The target was cystatin from chum salmon (Oncorhynchus keta).

Target sequence: GLVGGPMDANMNDQGTRDALQFAVVEHNKKTNDMFVRQVAKVVNAQKQVVSGMKYIFTVQMGRTPCRKGGVEKICSVHKDPQMAVPYKCTFEVWSRPWMSDIQMVKNQCES

Starting binder sequence: MNKNKKIDNEKDFEEALKELLEEAEKSKDLTYINQLFAALFKRIKSKKLKRELVKALKEFVKKQGYSDFEKATFQEAIDYFEKEIKK

Predicted structure:
């Protein structure tokens, strides 16, 4: 298929928000932390037309008080950096919505 | 909203398509628009009505003045739907 260069992704777009949420869920599946992490800051968001759409996010991830599989209702990132233990990640998500296909193709974080 | 209701007659199809097109025309989000068409495609039982949906997608894309890159992602969706109709 036709491939375009990367362009800015608008965080107000449903497709962009859905892609980032998918990435966050996939990221949490791979961490060993018992607490859920959420996006503390979106540093950059891009998208690229490929076979479908590829979304590229640079984010800071921070710990919340919610345990994986827990019942907590408020899952905001801790305001205290020592509790949040923030780190920067790059996520890439490939979406082909016509076939209900969404995949995490990059999940790289700073240590 | 009846997102999971199967569509097995022309009246229900026409109502769902109208709602879909109204929502699609308000959006500049290509991923979301493709999601709307995919969701409706899965609800339709009839090959005849599935072909009508694909025709509607082609006409929608034709009207929008999209770039070649934007059109390409819709063409991939169209090709996928046509293949699915044939099984």
């Amino acid at each position: 298929g036709l491939v375009g260069g990367p362009m800015d992704a608008n965080m107000n777009d449903q497709g962009t928000r859905d892609a980032l949420q998918f990435a966050v869920v996939e990221h949490n599946k791979k961490t060993n932390d018992m607490f859920v992490r959420q996006v503390a800051k979106v540093v950059n968001a891009q998208k690229q037309v490929v076979s479908g759409m590829k979304y590229i996010f640079t984010v800071q991830m921070g710990r919340t008080p919610c345990r994986k599989g827990g019942v907590e209702k408020i899952c905001s990132v801790h305001k205290d950096p020592q509790m949040a233990v923030p780190y920067k990640c790059t996520f890439e998500v490939w979406s082909r919505p016509w076939m209900s296909d969404i995949q995490m193709v990059k999940n790289q974080c700073e240590s | 909203m009846n997102k999971n209701k199967k569509i097995d007659n022309e009246k229900d199809f026409e109502e769902a398509l109208k709602e879909l097109l109204e929502e699609a025309e308000k959006s500049k989000d290509l991923t979301y628009i493709n999601q709307l068409f995919a969701a409706l495609f899965k609800r339709i039982k009839s090959k005849k009505l599935k072909r009508e949906l694909v025709k509607a997608l082609k006409e929608f894309v034709k009207k929008q003045g999209y770039s070649d890159f934007e059109k390409a992602t819709f063409q991939e969706a169209i090709d996928y739907f046509e293949k699915e109709i044939k099984k």

All structures and outcomes described here are computed predictions, and none was tested by experiment.

## Round 1: E76T

E76, in helix 4 of the binder, hydrogen-bonded to the target's S51 and lay against both that serine and W98. For E76T, predicted binding was far lower. The binder could no longer be placed reliably, so any explanation is tentative, but threonine may have lacked the reach or the carboxylate needed to engage S51. The starting design remained the baseline.

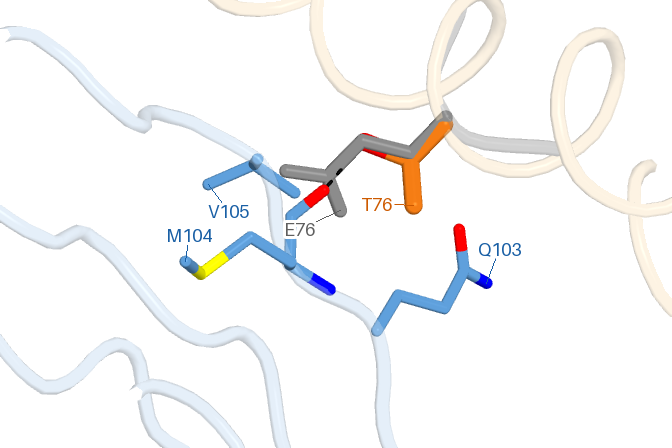
E76T, with the old binder laid onto the new pose, showing the old side chain in gray, the new one in orange and target residues Q103, M104 and V105 in blue. Here and below, any dashes link polar atoms that lie close in one sampled model; some don't hold up in repeat predictions, and the text doesn't count them.

## Round 2: A77V

The binder's neighbouring A77 rested against the target's W98. The model suggested that A77V greatly hindered recognition of the target, and the substitution was dropped. No dependable arrangement of the complex emerged. A branched side chain may have been too bulky beside the tryptophan, and valine also suits a helix less well than alanine.

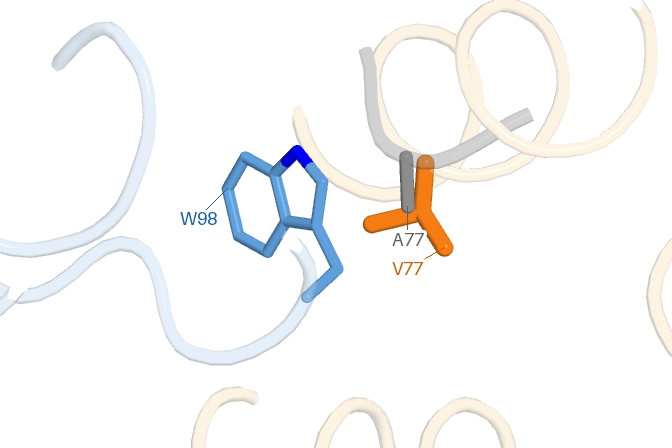
A77V with target residue W98.

## Round 3: Q35V

Q35, in helix 2 of the binder, contacted the target's P97. Compared with the baseline, the binder carrying Q35V showed a large loss of predicted affinity and was set aside. Its position on the target was uncertain. Although valine is nonpolar, it may have been too short to reach the proline or may have destabilized the helix.

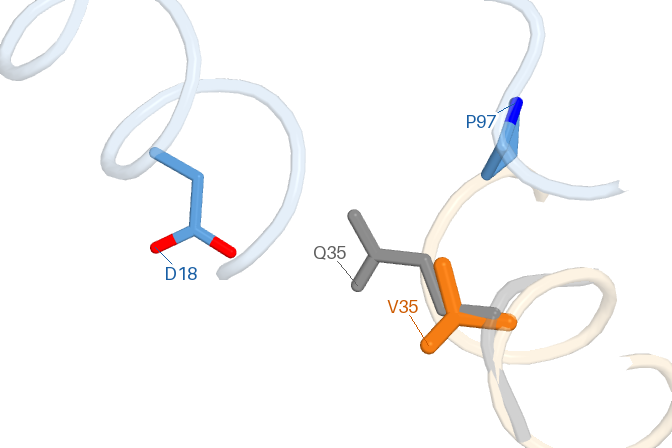
Q35V with target residues D18 and P97.

## Round 4: E76D

This substitution removed one methylene from the binder's E76, the partner of target residues S51 and W98. For E76D, computed binding was far higher, and the variant became the baseline.

D76 kept the hydrogen bond to S51 and the contact with W98. The binder's F69 and T73 now both met the target's V49, and T73 formed a hydrogen bond to the backbone of target G52. The shorter side chain probably let helix 4 settle closer while retaining the carboxylate that threonine had lacked.

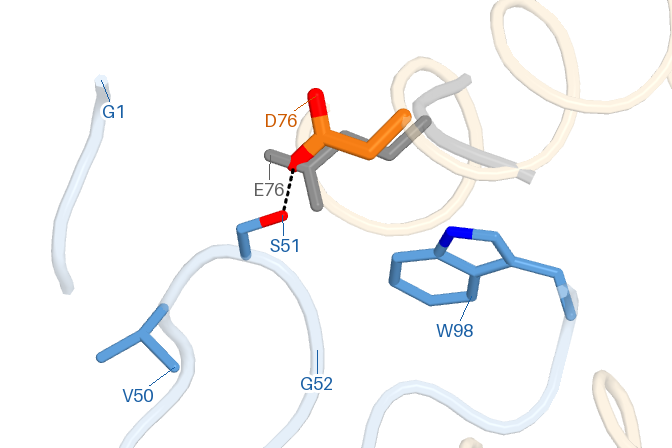
E76D with target residues V50, S51, G52 and W98.

## Round 5: F69E

F69, in helix 4 of the binder, lay against the target's N-terminal L2, V3 and G4, as well as V49. The model suggested that F69E enhanced recognition, and it was carried forward.

E69 touched target G1 and V49, while the binder's A72 lost contact with L2. These contacts did not readily explain the gain. One possibility is that a flexible, charged side chain suited a partly exposed site near the target's amino terminus better than an aromatic ring did.

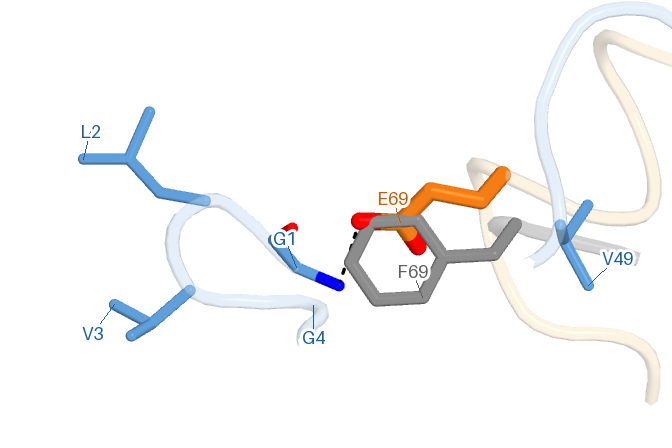
F69E with target residues G1, L2, V3, G4 and V49.

## Round 6: K28D

K28, in the binder loop preceding helix 2, made no persistent contact with the target. Relative to the baseline, the binder carrying K28D gained predicted affinity, and the substitution was kept.

D28 lay near the target's D13, a pairing of like charges that would ordinarily repel and so did not account for the result. The benefit may have arisen within the binder, since a negative charge near the start of a helix can stabilize it.

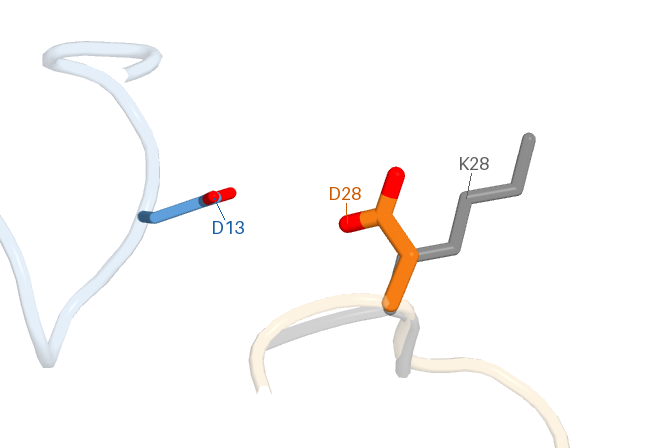
K28D with target residue D13.

## Round 7: D28N

D28N neutralized the binder aspartate that sat close to the target's D13. Predicted binding was slightly lower, so D28 stayed. N28 only grazed the target's K47. Removing the apparent repulsion had brought no advantage, which hinted that the charge was mildly useful here, although so small a difference was weak evidence.

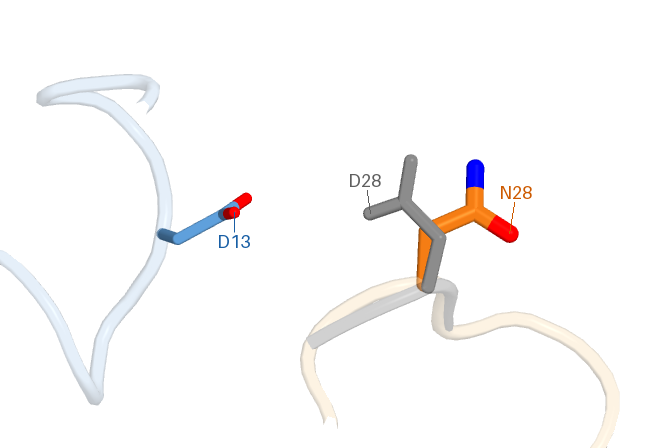
D28N with target residue D13.

## Round 8: E69Y

The binder's E69 leaned on the target's V49 in the baseline. According to the model, E69Y severely hindered recognition, and glutamate was retained. The complex was too uncertain for contacts to be assigned. Both aromatic residues had now fared worse than glutamate here, consistent with a preference for negative charge or flexibility over a rigid ring.

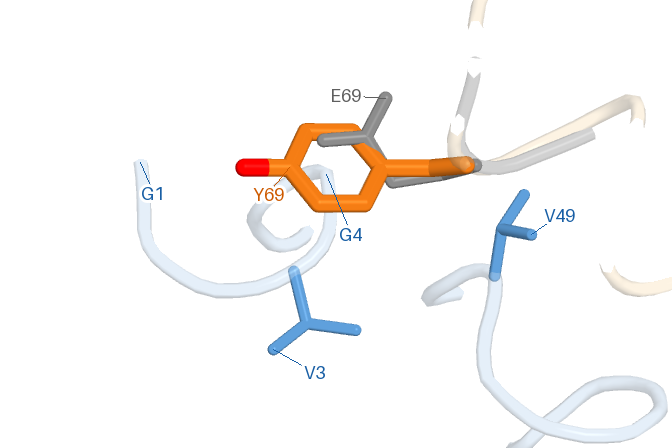
E69Y with target residues G1, V3, G4 and V49.

## Round 9: D29S

The binder's loop residue D29 hydrogen-bonded to the backbone of target Q14 and G15, and touched D13 despite their shared charge. Against the baseline, D29S brought a large loss of computed affinity and was rejected.

No reliable binding geometry was found. Aspartate is well suited to capping the exposed backbone NH groups at the start of a helix, and serine, shorter and uncharged, probably could not do the same for the target.

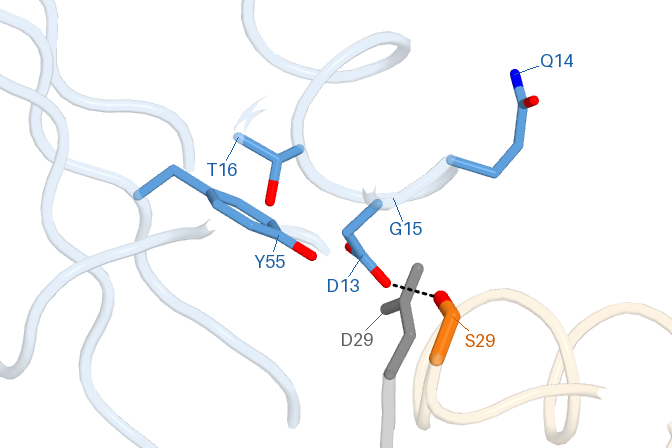
D29S with target residues D13, Q14, G15, T16 and Y55.

## Round 10: T73Y

T73, in helix 4 of the binder, touched the target's V49 and hydrogen-bonded to the backbone of V50 and G52. For T73Y, modelled binding was lower, and the baseline stood.

Y73 spread across target V49, G52, M53 and W98, and the binder's E69 gained a hydrogen bond to the backbone of G1. However, the threonine's hydrogen bonds disappeared, as did the one between binder D76 and target S51. Broader packing apparently did not repay the loss of these polar interactions.

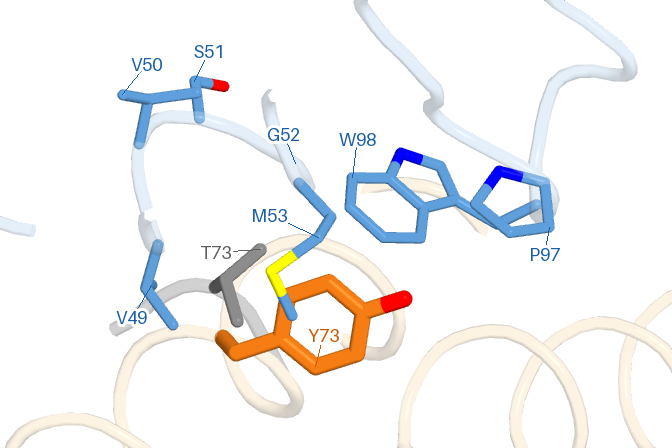
T73Y with target residues V49 to M53, P97 and W98.

## Round 11: T73V

T73V preserved the shape of the binder threonine beside target V49, but put a methyl in place of the hydroxyl near V50 and G52. The model suggested that this greatly hindered recognition, so T73 was again retained.

V73 still touched V49 but made no hydrogen bonds to the target. The binder's E69 and D76 gained bonds to the backbone of target G4 and G52, respectively, while its L30 and N34 lost their contacts with M53 and P97. Together, the two substitutions at position 73 pointed to a need for a precisely placed hydroxyl, with tyrosine's extra packing perhaps softening the loss.

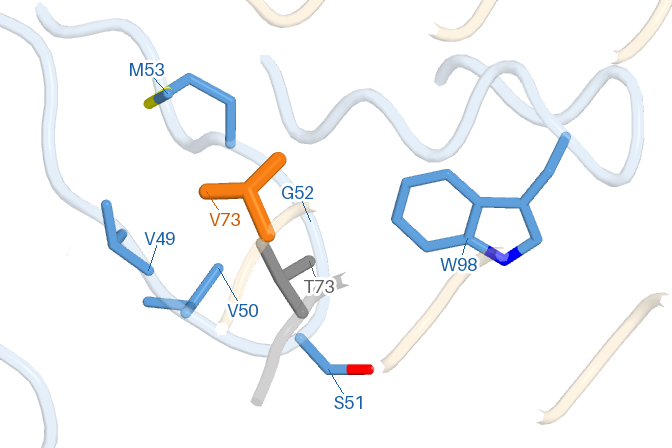
T73V with target residues V49 to M53 and W98.

## Round 12: K42Y

K42, in helix 2 of the binder, donated a hydrogen bond to the target's S100. Compared with the baseline, the K42Y binder showed a large drop in predicted affinity and was discarded. It had no well-defined placement on the target. A stiff aromatic side chain may have been unable to reproduce the bond made by lysine's flexible, charged tip.

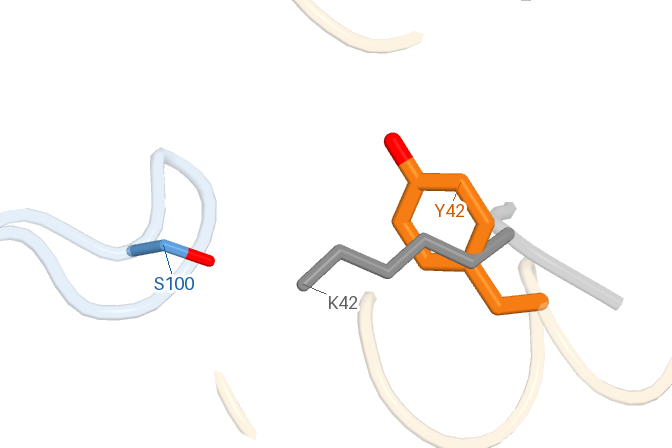
K42Y with target residue S100.

## Round 13: A38Y

The binder's A38, one helical turn earlier, sat against the target's W98. For A38Y, computed binding was far lower, and alanine stayed. The model could not settle on a trustworthy complex. As at position 77, a larger side chain plausibly filled space that the tryptophan needed.

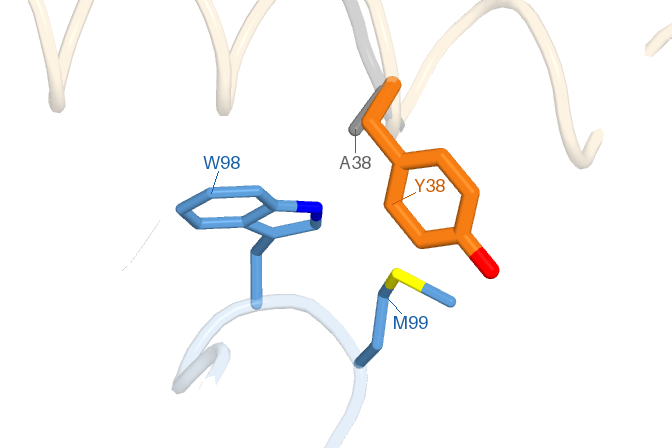
A38Y with target residues W98 and M99, the old binder laid onto the new pose.

## Round 14: N34Q

N34, also in helix 2 of the binder, contacted the target's P97 and W98. The model suggested that N34Q enhanced recognition, and the variant became the baseline.

Q34 kept the same partners, while in helix 4 the binder's E69 gained contact with target G4 and A72 regained L2. The extra methylene may have adjusted how the binder sat, and glutamine's greater preference for helices may also have helped.

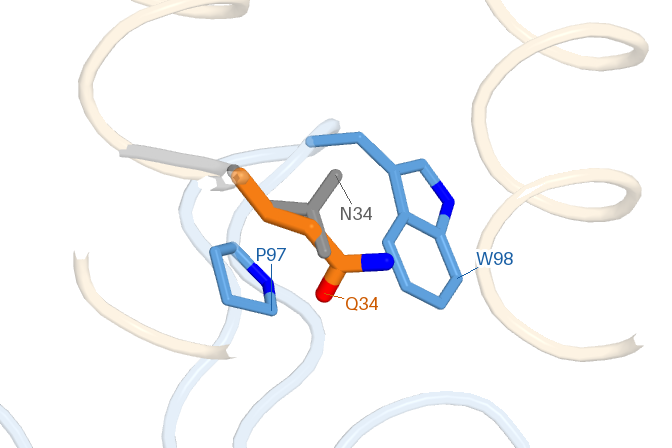
N34Q with target residues P97 and W98.

## Round 15: T31V

T31, early in helix 2 of the binder, touched the target's G15 and P97 and hydrogen-bonded to Y55. Relative to the baseline, T31V left predicted affinity about the same and was not adopted.

V31 nestled against target G15, M53, Y55 and P97, while the binder's L30 and Q35 lost contact with M53 and P97, respectively. Nonpolar packing seemed to offset the missing hydrogen bond. The exchange that had been so costly at position 73 was thus tolerated in more hydrophobic surroundings.

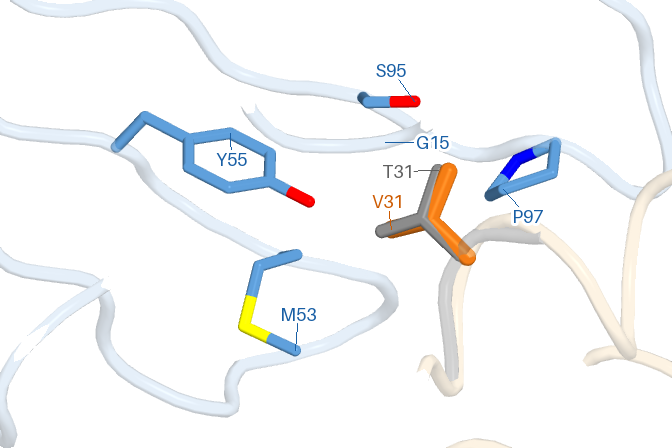
T31V with target residues G15, M53, Y55, S95 and P97.

## Round 16: K45P

K45 lay in a binder loop and had no lasting contact with the target. For K45P, predicted binding was essentially steady, and lysine was kept.

P45 likewise stayed clear of the target. Elsewhere, the binder's E69 traded packing against target G4 for a backbone hydrogen bond, E70 met target V49, and both E69 and A72 parted from target L2. The loop apparently accommodated proline, and these shifts had little net effect.

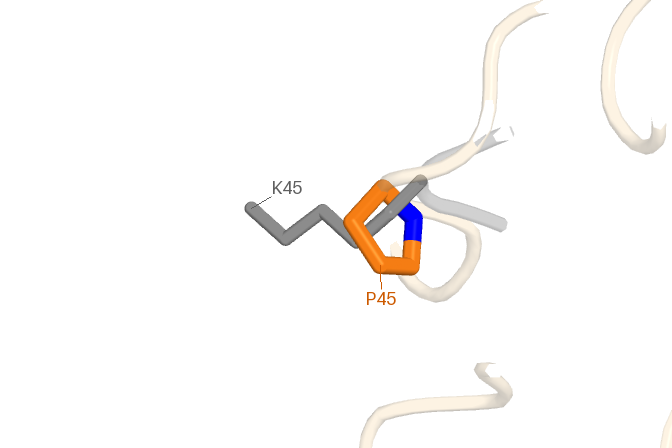
K45P, with no target residue close enough to be drawn.

## The final design and what the predictions favored

The best design carried K28D, N34Q, F69E and E76D, and its predicted binding was far better than that of the starting binder. E76D gave the largest single step.

Final binder sequence: MNKNKKIDNEKDFEEALKELLEEAEKSDDLTYIQQLFAALFKRIKSKKLKRELVKALKEFVKKQGYSDEEKATFQDAIDYFEKEIKK

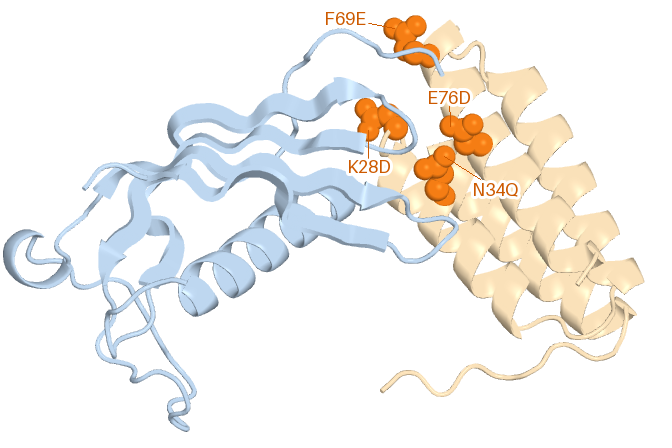
The whole final complex, with the target in pale blue, the binder in pale orange and the side chains that differ from the start as orange spheres.

The predictions favored a binder that enclosed the target's W98, here with Q34, A38, D76, A77, Y80 and F81, and covered the adjacent P97 with T31, Q34 and Q35. Alanine was preferred to the larger residues tried at binder positions 38 and 77. Glutamine did better than asparagine at 34 and valine at 35, while position 31 accepted threonine or valine. Y80 and F81 were never varied.

Around this core, the predictions favored polar side chains of the appropriate length: binder D76 for target S51, T73 for the backbone at G52, D29 for the backbone of Q14 and G15, and K42 for S100. At the edges, glutamate was preferred at binder position 69 and aspartate at 28, for reasons the contacts left unclear. The changes to avoid were crowding the target's W98, placing an aromatic ring at binder position 69, and giving up the hydrogen bonds at 29, 42, 73 or 76.